Antibody Fv designs against adenylosuccinate synthetase

The binder covers a helical patch on amniote adenylosuccinate synthetase, along with the loop that follows the helix and parts of the nearby strands. This surface mixes charged, polar and nonpolar side chains. All structures and binding changes here are computed, not measured.

Target: MTLTNVVLCSLALTKLDILDVLDEIKIGVAYKLGGKRIPYFPANQEILQKVEVEYETMPGWKTDTTGARKWEDLPPKAQNYIRCVENHVGVPVKWVGVGKSRESMIQLF

Starting Fv: VH: QVHLEESGGGLVKPGGSLRLSCVASGFNFRVHDMSWIRQAPGKGLEWLSYIYRDGSPASNADSMKGRFTISRDNARSSLYLQVHSLRVEDTAVYYCARHFYYPNGDSGTLDHWGQGTLVTVSS VL: QSALTQPPSASGTPGQRVTISCSGSSSNIGAYDVHWYQQLPGTAPKLLIYSNSRRPSGVPDRFSGSRSGTSASLAISGLRSEDEADYYCAAEGEKINSEVFGTGTKVTVL

Modelled complex:
Amino acid sequence: MTLTNVVLCSLALTKLDILDVLDEIKIGVAYKLGGKRIPYFPANQEILQKVEVEYETMPGWKTDTTGARKWEDLPPKAQNYIRCVENHVGVPVKWVGVGKSRESMIQLF
Amino acid sequence: QVHLEESGGGLVKPGGSLRLSCVASGFNFRVHDMSWIRQAPGKGLEWLSYIYRDGSPASNADSMKGRFTISRDNARSSLYLQVHSLRVEDTAVYYCARHFYYPNGDSGTLDHWGQGTLVTVSS
Amino acid sequence: QSALTQPPSASGTPGQRVTISCSGSSSNIGAYDVHWYQQLPGTAPKLLIYSNSRRPSGVPDRFSGSRSGTSASLAISGLRSEDEADYYCAAEGEKINSEVFGTGTKVTVL
Repeated sequence: MTLTNVVLCSLALTKLDILDVLDEIKIGVAYKLGGKRIPYFPANQEILQKVEVEYETMPGWKTDTTGARKWEDLPPKAQNYIRCVENHVGVPVKWVGVGKSRESMIQLF
Repeated sequence: QVHLEESGGGLVKPGGSLRLSCVASGFNFRVHDMSWIRQAPGKGLEWLSYIYRDGSPASNADSMKGRFTISRDNARSSLYLQVHSLRVEDTAVYYCARHFYYPNGDSGTLDHWGQGTLVTVSS
Repeated sequence: QSALTQPPSASGTPGQRVTISCSGSSSNIGAYDVHWYQQLPGTAPKLLIYSNSRRPSGVPDRFSGSRSGTSASLAISGLRSEDEADYYCAAEGEKINSEVFGTGTKVTVL
């Protein structure tokens, strides 16, 4: 049996503040390749370009996040959104952007 | 296929120690918080401990009484529970379970469980 | 933390509807979503209902859940022999990231 190394990457979720006003937010819950649901986020860049995302909706947080600078500043529903993205995508979120400036990038780990 | 497999259970005498392991496969272990849960023979489920994805301990049940230490090794996709000063009432099947966050939830759920490993404390 | 209170048993004949109550407090069920787990004999628990009323993929729609105030309920309609199992409710407890399970209900199909 040959062990396969998994290449781990991390995500930046930019412009989270754009979602602040929404009543409902669409969240990716599955990946499709050629119309067929796949269980893992692909590591291959060529395959990744062909992936489609299946969405579900969740309630929006309706709270201004632009002043947030650390995880604890984010509304609970925004925290849940980020955790939900991580769990469904299978890739950790390292940065969250809540504005245009670099100081509005929240580093989570 | 999401899979969790516990090991390290066995027969120990009161006062003894064990290290329980849980190996994860089929998902990215490092994006999930994890818990240990136990079930004494003929009894209900008892949550024991919660650990964050980064390895920091989050919360422990009062029943742990400082005798149980949760840890994880994300590079090995493994969760651990070090149990010390075992007592007869610690006899149980010990499960690991992963937390999963759904879009319409306000907390994580234990969406996948291992098969459990039996710890028997007896003289 | 006290366990959530469930009746120790419930029973029905095939095709009947069985309901299982789960009682907690303002610090658990009153504040957080309720989840339900099914434990078939000799097996590990399996997630049955999440977020009060939602079914994960693969759980038949004859299983339904609800939450009101500090109580929750699981209903099994169209009872089948394979539903004979122990059922546990769960919610986040008073401490952050703690879990509280119910006392468990054994469902018997007569």

Numbering is sequential along each chain. Binder residues are marked VH or VL, and unmarked residues belong to the target. The starting Fv is the first running best.

1. Upon replacements in VH of V to Y at position 31, H to R at 99, Y to W at 101 and N to L at 104, the complex is predicted to form far less readily. VH V31 originally fits against E86, G90, V91 and P92, and VH Y101 against R83 and C84. Larger side chains may crowd these sites, but there is no reliable pose to check.

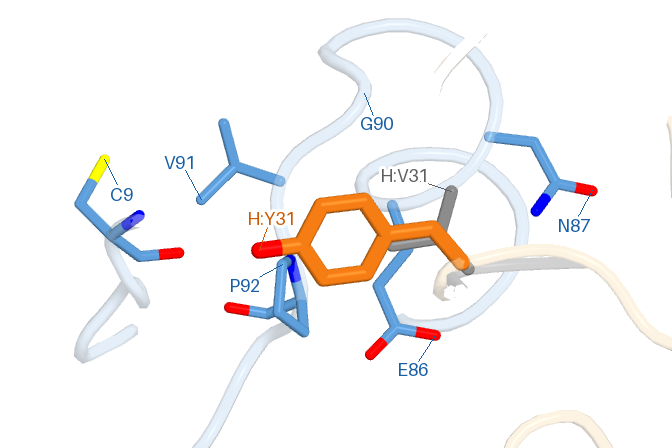
VH V to Y at position 31 is laid onto the earlier pose, old side chain gray and new orange, with target residues including E86, G90 and P92 in blue. In every panel, a dashed line is a polar contact in that particular model; the description keeps to bonds found in a majority of the models.

2. What VH G to W at position 26, F to W at 27, R to I at 30 and H to D at 32 do to predicted binding is weaken it greatly. Of the original residues, only VH H32 holds a steady contact, with N87. Losing it may matter, as may distortion of CDR-H1, but the new placement is uncertain.

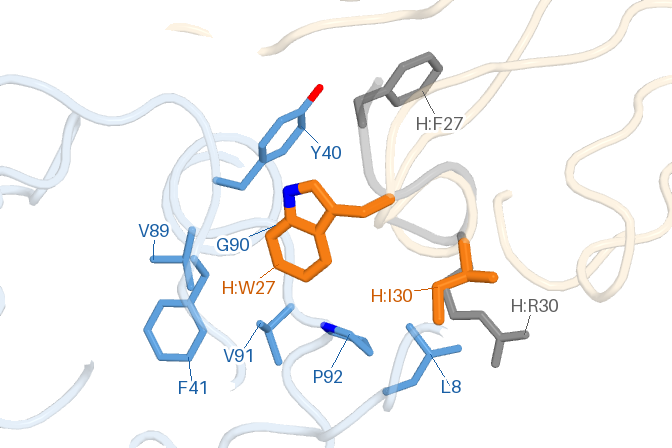
VH R to I at position 30 and F to W at 27 are overlaid on the earlier pose near target L8, G90 and P92.

3. The design with VH G to K at position 26, R to K at 53, Y to K at 101 and Y to Q at 102 has far lower predicted affinity than the running best. No dependable pose emerges. Lysine at VH 101 would trade ring packing on R83 and C84 for a positive charge that R83 could repel.

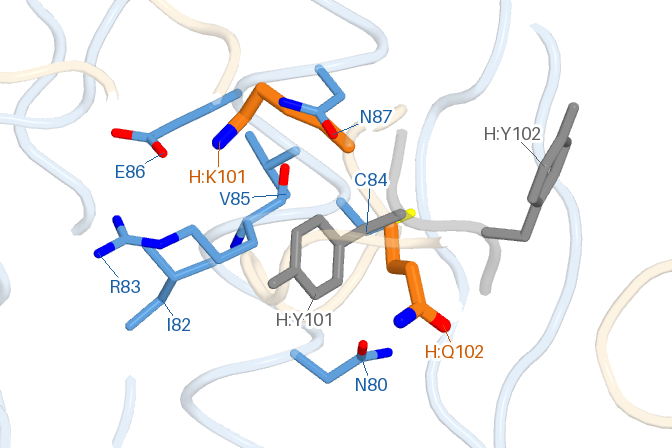
VH Y to K at position 101 and Y to Q at 102 are overlaid on the earlier pose near target N80, R83 and C84.

4. With VH R to Y at position 53, H to F at 99, Y to F at 101 and P to L at 103, the modelled complex forms far less readily. Tyrosine cannot keep the salt bridge from VH R53 to E86, one possible cause, though the new interface is unresolved.

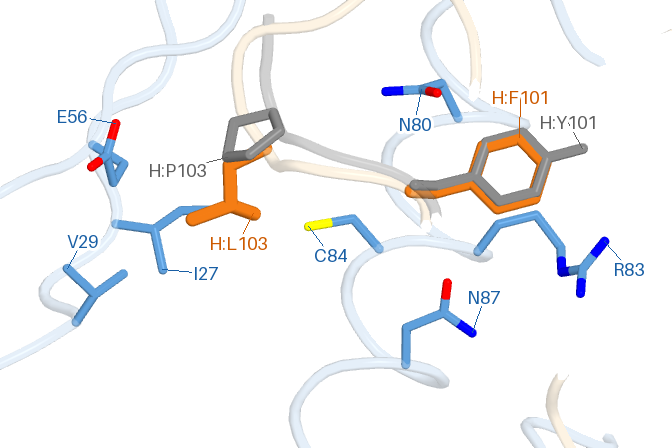
VH P to L at position 103 and Y to F at 101 appear with target I27, E56, R83 and C84.

5. VH H to G at position 32 and N to D at 104 greatly weaken computed binding. Glycine removes the ring resting on N87 and may loosen the loop, while aspartate adds charge where VH N104 only grazes T57 and M58. The Fv finds no convincing placement.

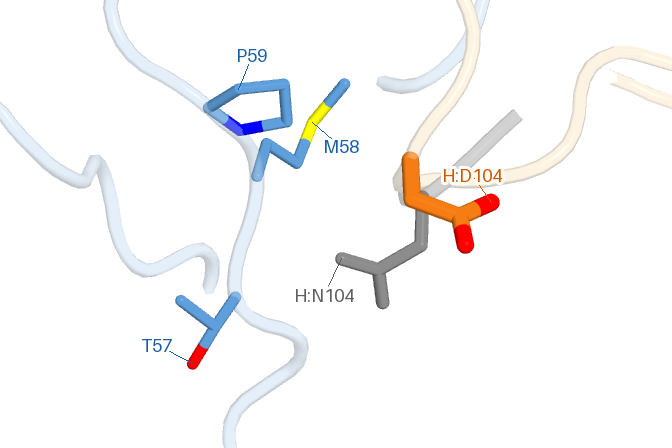
VH N to D at position 104 appears with target T57, M58 and P59.

6. The design with VH R to L at position 30 and R to K at 53 has higher predicted affinity and becomes the running best. VH K53, like the arginine, forms a salt bridge with E86 and lies against the similarly charged R83. Neither residue at VH 30 steadily touches the target, so the contacts leave the gain unexplained.

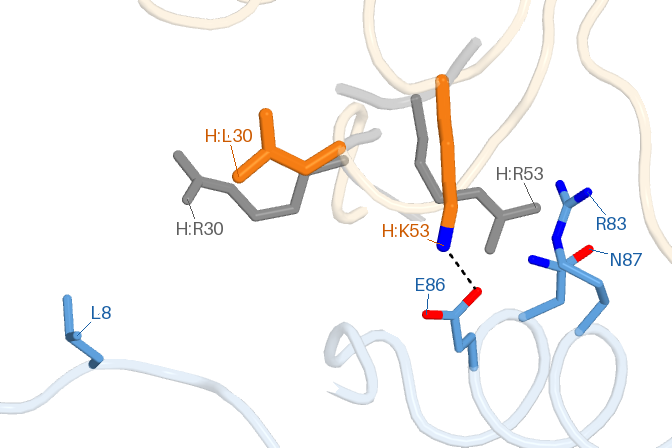
VH R to K at position 53 and R to L at 30 appear with target L8, R83 and E86.

7. Upon VH F to Y at position 29, Y to F at 102 and P to W at 103, the complex is predicted to form far more readily, and all three carry forward. Where VH P103 meets I27, E56 and C84, tryptophan also reaches V29, M58, V85 and H88, hydrogen-bonding to the last. Its broad ring probably drives the gain by filling a largely nonpolar space between strands and helix, though it is not tested alone. VH Y29 and VH F102 make little or no contact. Elsewhere, the VH Y101 backbone gains a hydrogen bond to H88, and VL Y50 loses one to E56.

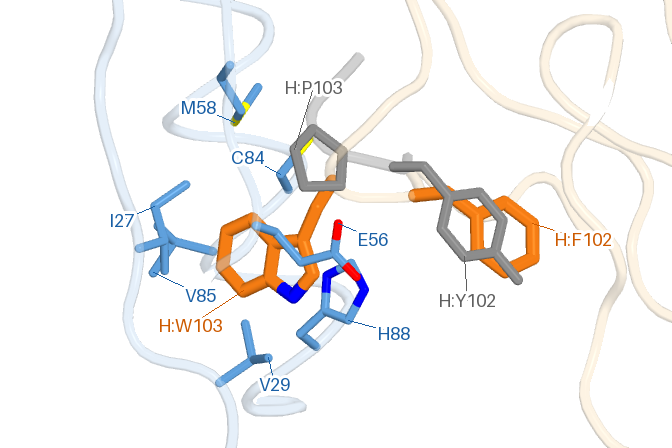
VH P to W at position 103 and Y to F at 102 appear with target I27, V29, M58, V85 and H88.

8. What VH D to S at position 54, F to Y at 102 and D to N at 106, with VL E to W at 99, do to predicted binding is strengthen it. All four carry forward. VH S54 newly meets F109, and VH N106 makes a backbone hydrogen bond to N80, which the aspartate only brushes. The restored VH Y102 stays peripheral, and VL W99 has no steady contact. VH L30 settles against P92 and F109, and VH V31 against N87, plausibly helping to outweigh packing lost at VH 28, 53 and 101.

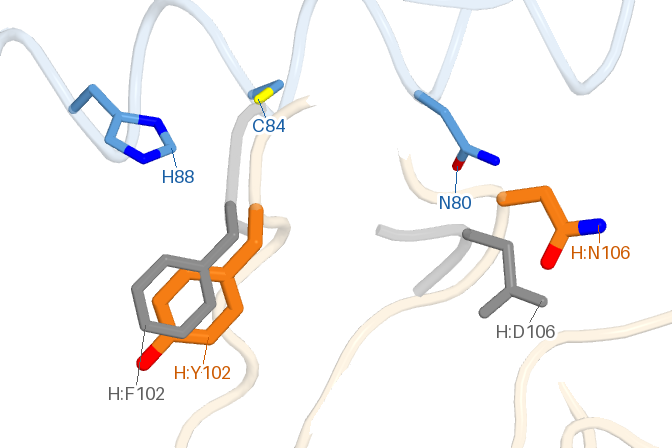
VH F to Y at position 102 and D to N at 106 appear with target N80, C84 and H88.

9. The design with VH L to F at position 30, V to E at 31, D to P at 33 and N to Q at 106 has far lower expected affinity than the running best. Proline removes the salt bridge from VH D33 to R83, and glutamate at VH 31 would bring negative charge beside E86. Either could hurt, but no trustworthy pose shows how.

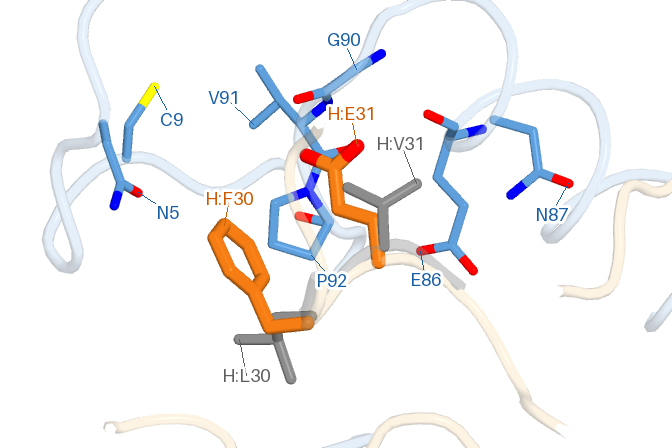
VH V to E at position 31 and L to F at 30 are overlaid on the earlier pose near target E86, N87 and P92.

10. With VH Y to R at position 52, F to L at 100 and Y to M at 102, plus VL N to H at 97, the modelled complex forms far less readily. In the running best, VH Y52 rests on W71, VH F100 covers N87 and H88, and VL N97 hydrogen-bonds to R83. Disturbing these supports together may explain why no clear pose remains.

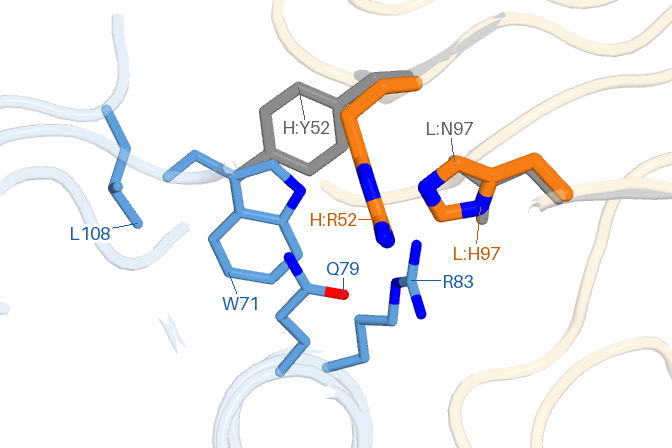
VH Y to R at position 52 and VL N to H at 97 are overlaid on the earlier pose near target W71 and R83.

11. VH H to R at position 32, Y to D at 102, N to V at 104 and S to N at 107 sharply weaken predicted binding. VH N104 hydrogen-bonds to T57 through both backbone and side chain, whereas valine only skims that strand. VH R32 also loses most of the histidine's contact with N87. These losses probably contribute, while backbone bonding to N80 moves from VH 106 to VH 102 and 105.

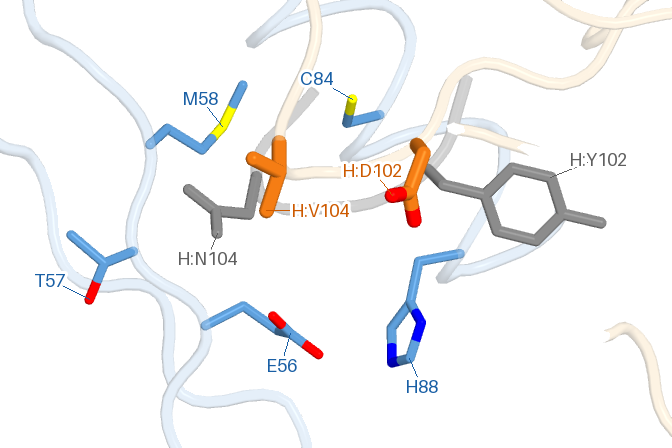
VH N to V at position 104 and Y to D at 102 appear with target E56, T57 and C84.

12. The design with VH H to S at position 32 and F to L at 100, plus VL N to S at 97, has lower computed affinity than the running best. The smaller side chains give up packing on N87 and H88 and the hydrogen bond to R83. The Fv shifts, drawing VH L30 off P92 and F109. New contacts from VH Y52 to R83, E86 and F109 apparently fail to compensate.

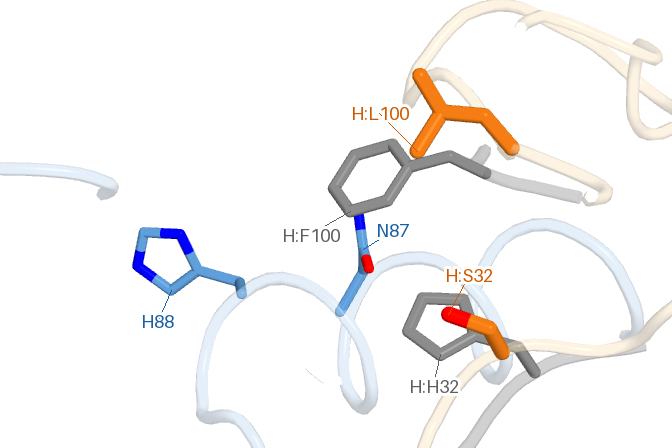
VH F to L at position 100 and H to S at 32 appear with target N87 and H88.

13. Upon VH V to I at position 31, S to T at 54, Y to E at 102 and W to N at 103, the complex is expected to form far less readily. Small, polar asparagine is unlikely to fill the space VH W103 occupies among I27, V29, M58 and V85. The pose is uncertain, however, and the other replacements may share the cost.

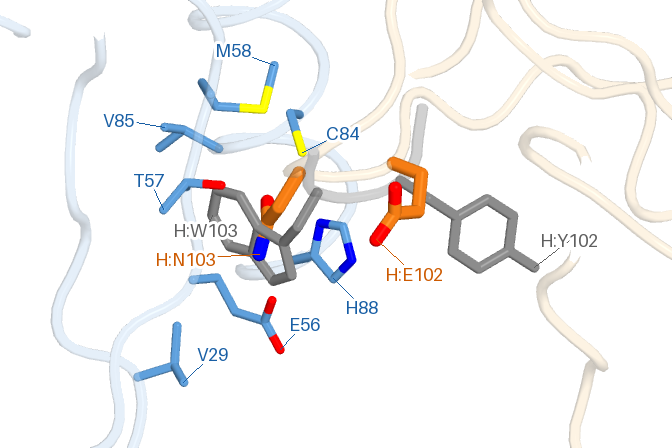
VH W to N at position 103 and Y to E at 102 are overlaid on the earlier pose near target V29, M58 and H88.

14. What VH N to I at position 28, L to I at 30 and P to L at 57 do to predicted binding is leave it about as it is, so none is kept. VH I28 trades a hydrogen bond to the G90 backbone for packing on L8. VH I30 still meets P92 and F109, while VH L57 keeps E72 but loses W71. The gains and losses seem to balance.

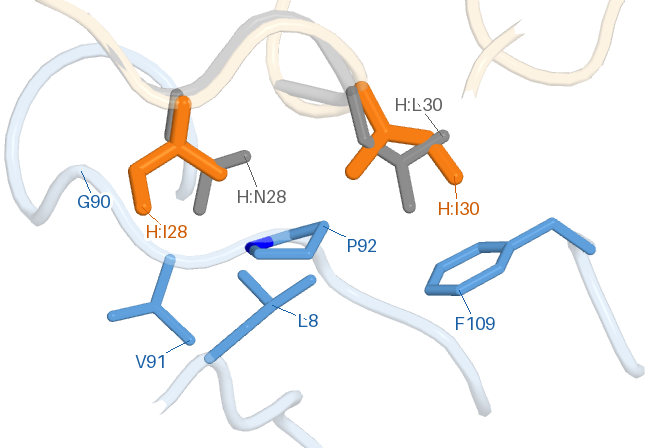
VH L to I at position 30 and N to I at 28 appear with target L8, G90, P92 and F109.

Design 8 is the overall best and is predicted to bind far better than the start. It differs from the starting Fv by VH Y29, VH L30, VH K53, VH S54, VH W103, VH N106 and VL W99.

Final Fv: VH: QVHLEESGGGLVKPGGSLRLSCVASGFNYLVHDMSWIRQAPGKGLEWLSYIYKSGSPASNADSMKGRFTISRDNARSSLYLQVHSLRVEDTAVYYCARHFYYWNGNSGTLDHWGQGTLVTVSS VL: QSALTQPPSASGTPGQRVTISCSGSSSNIGAYDVHWYQQLPGTAPKLLIYSNSRRPSGVPDRFSGSRSGTSASLAISGLRSEDEADYYCAAEGEKINSWVFGTGTKVTVL

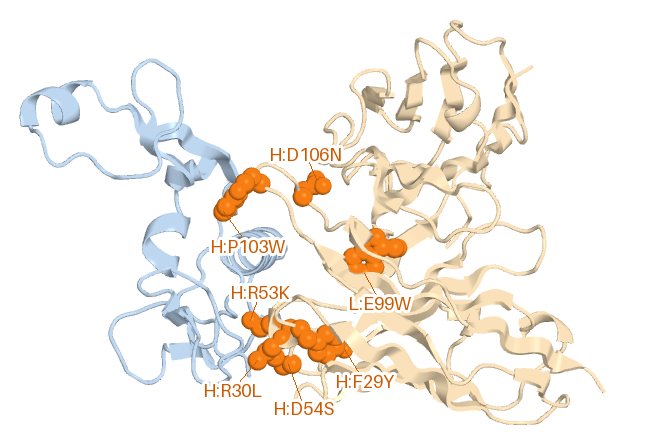
The whole final complex shows the target in pale blue, the binder in pale orange and side chains that differ from the start as orange spheres.

Because replacements come in groups, preferences at single positions are inferred. The predictions favor a large aromatic, tryptophan, at VH 103 between helix and strands, beside a hydrogen-bonding asparagine at VH 104 for T57. Along the helix they favor compact valine at VH 31 and the original rings of VH H32, VH F100 and VH Y101. They also favor complementary partners for its charges: VH D33 and VL N97 for R83, and VH K53 for E86. At the edges, leucine or isoleucine at VH 30 suits P92 and F109, and VH Y52 suits W71. They weigh against shrinking the rings around N87 and H88, enlarging or charging VH 31, putting a nonaromatic residue at VH 102, and removing either salt bridge.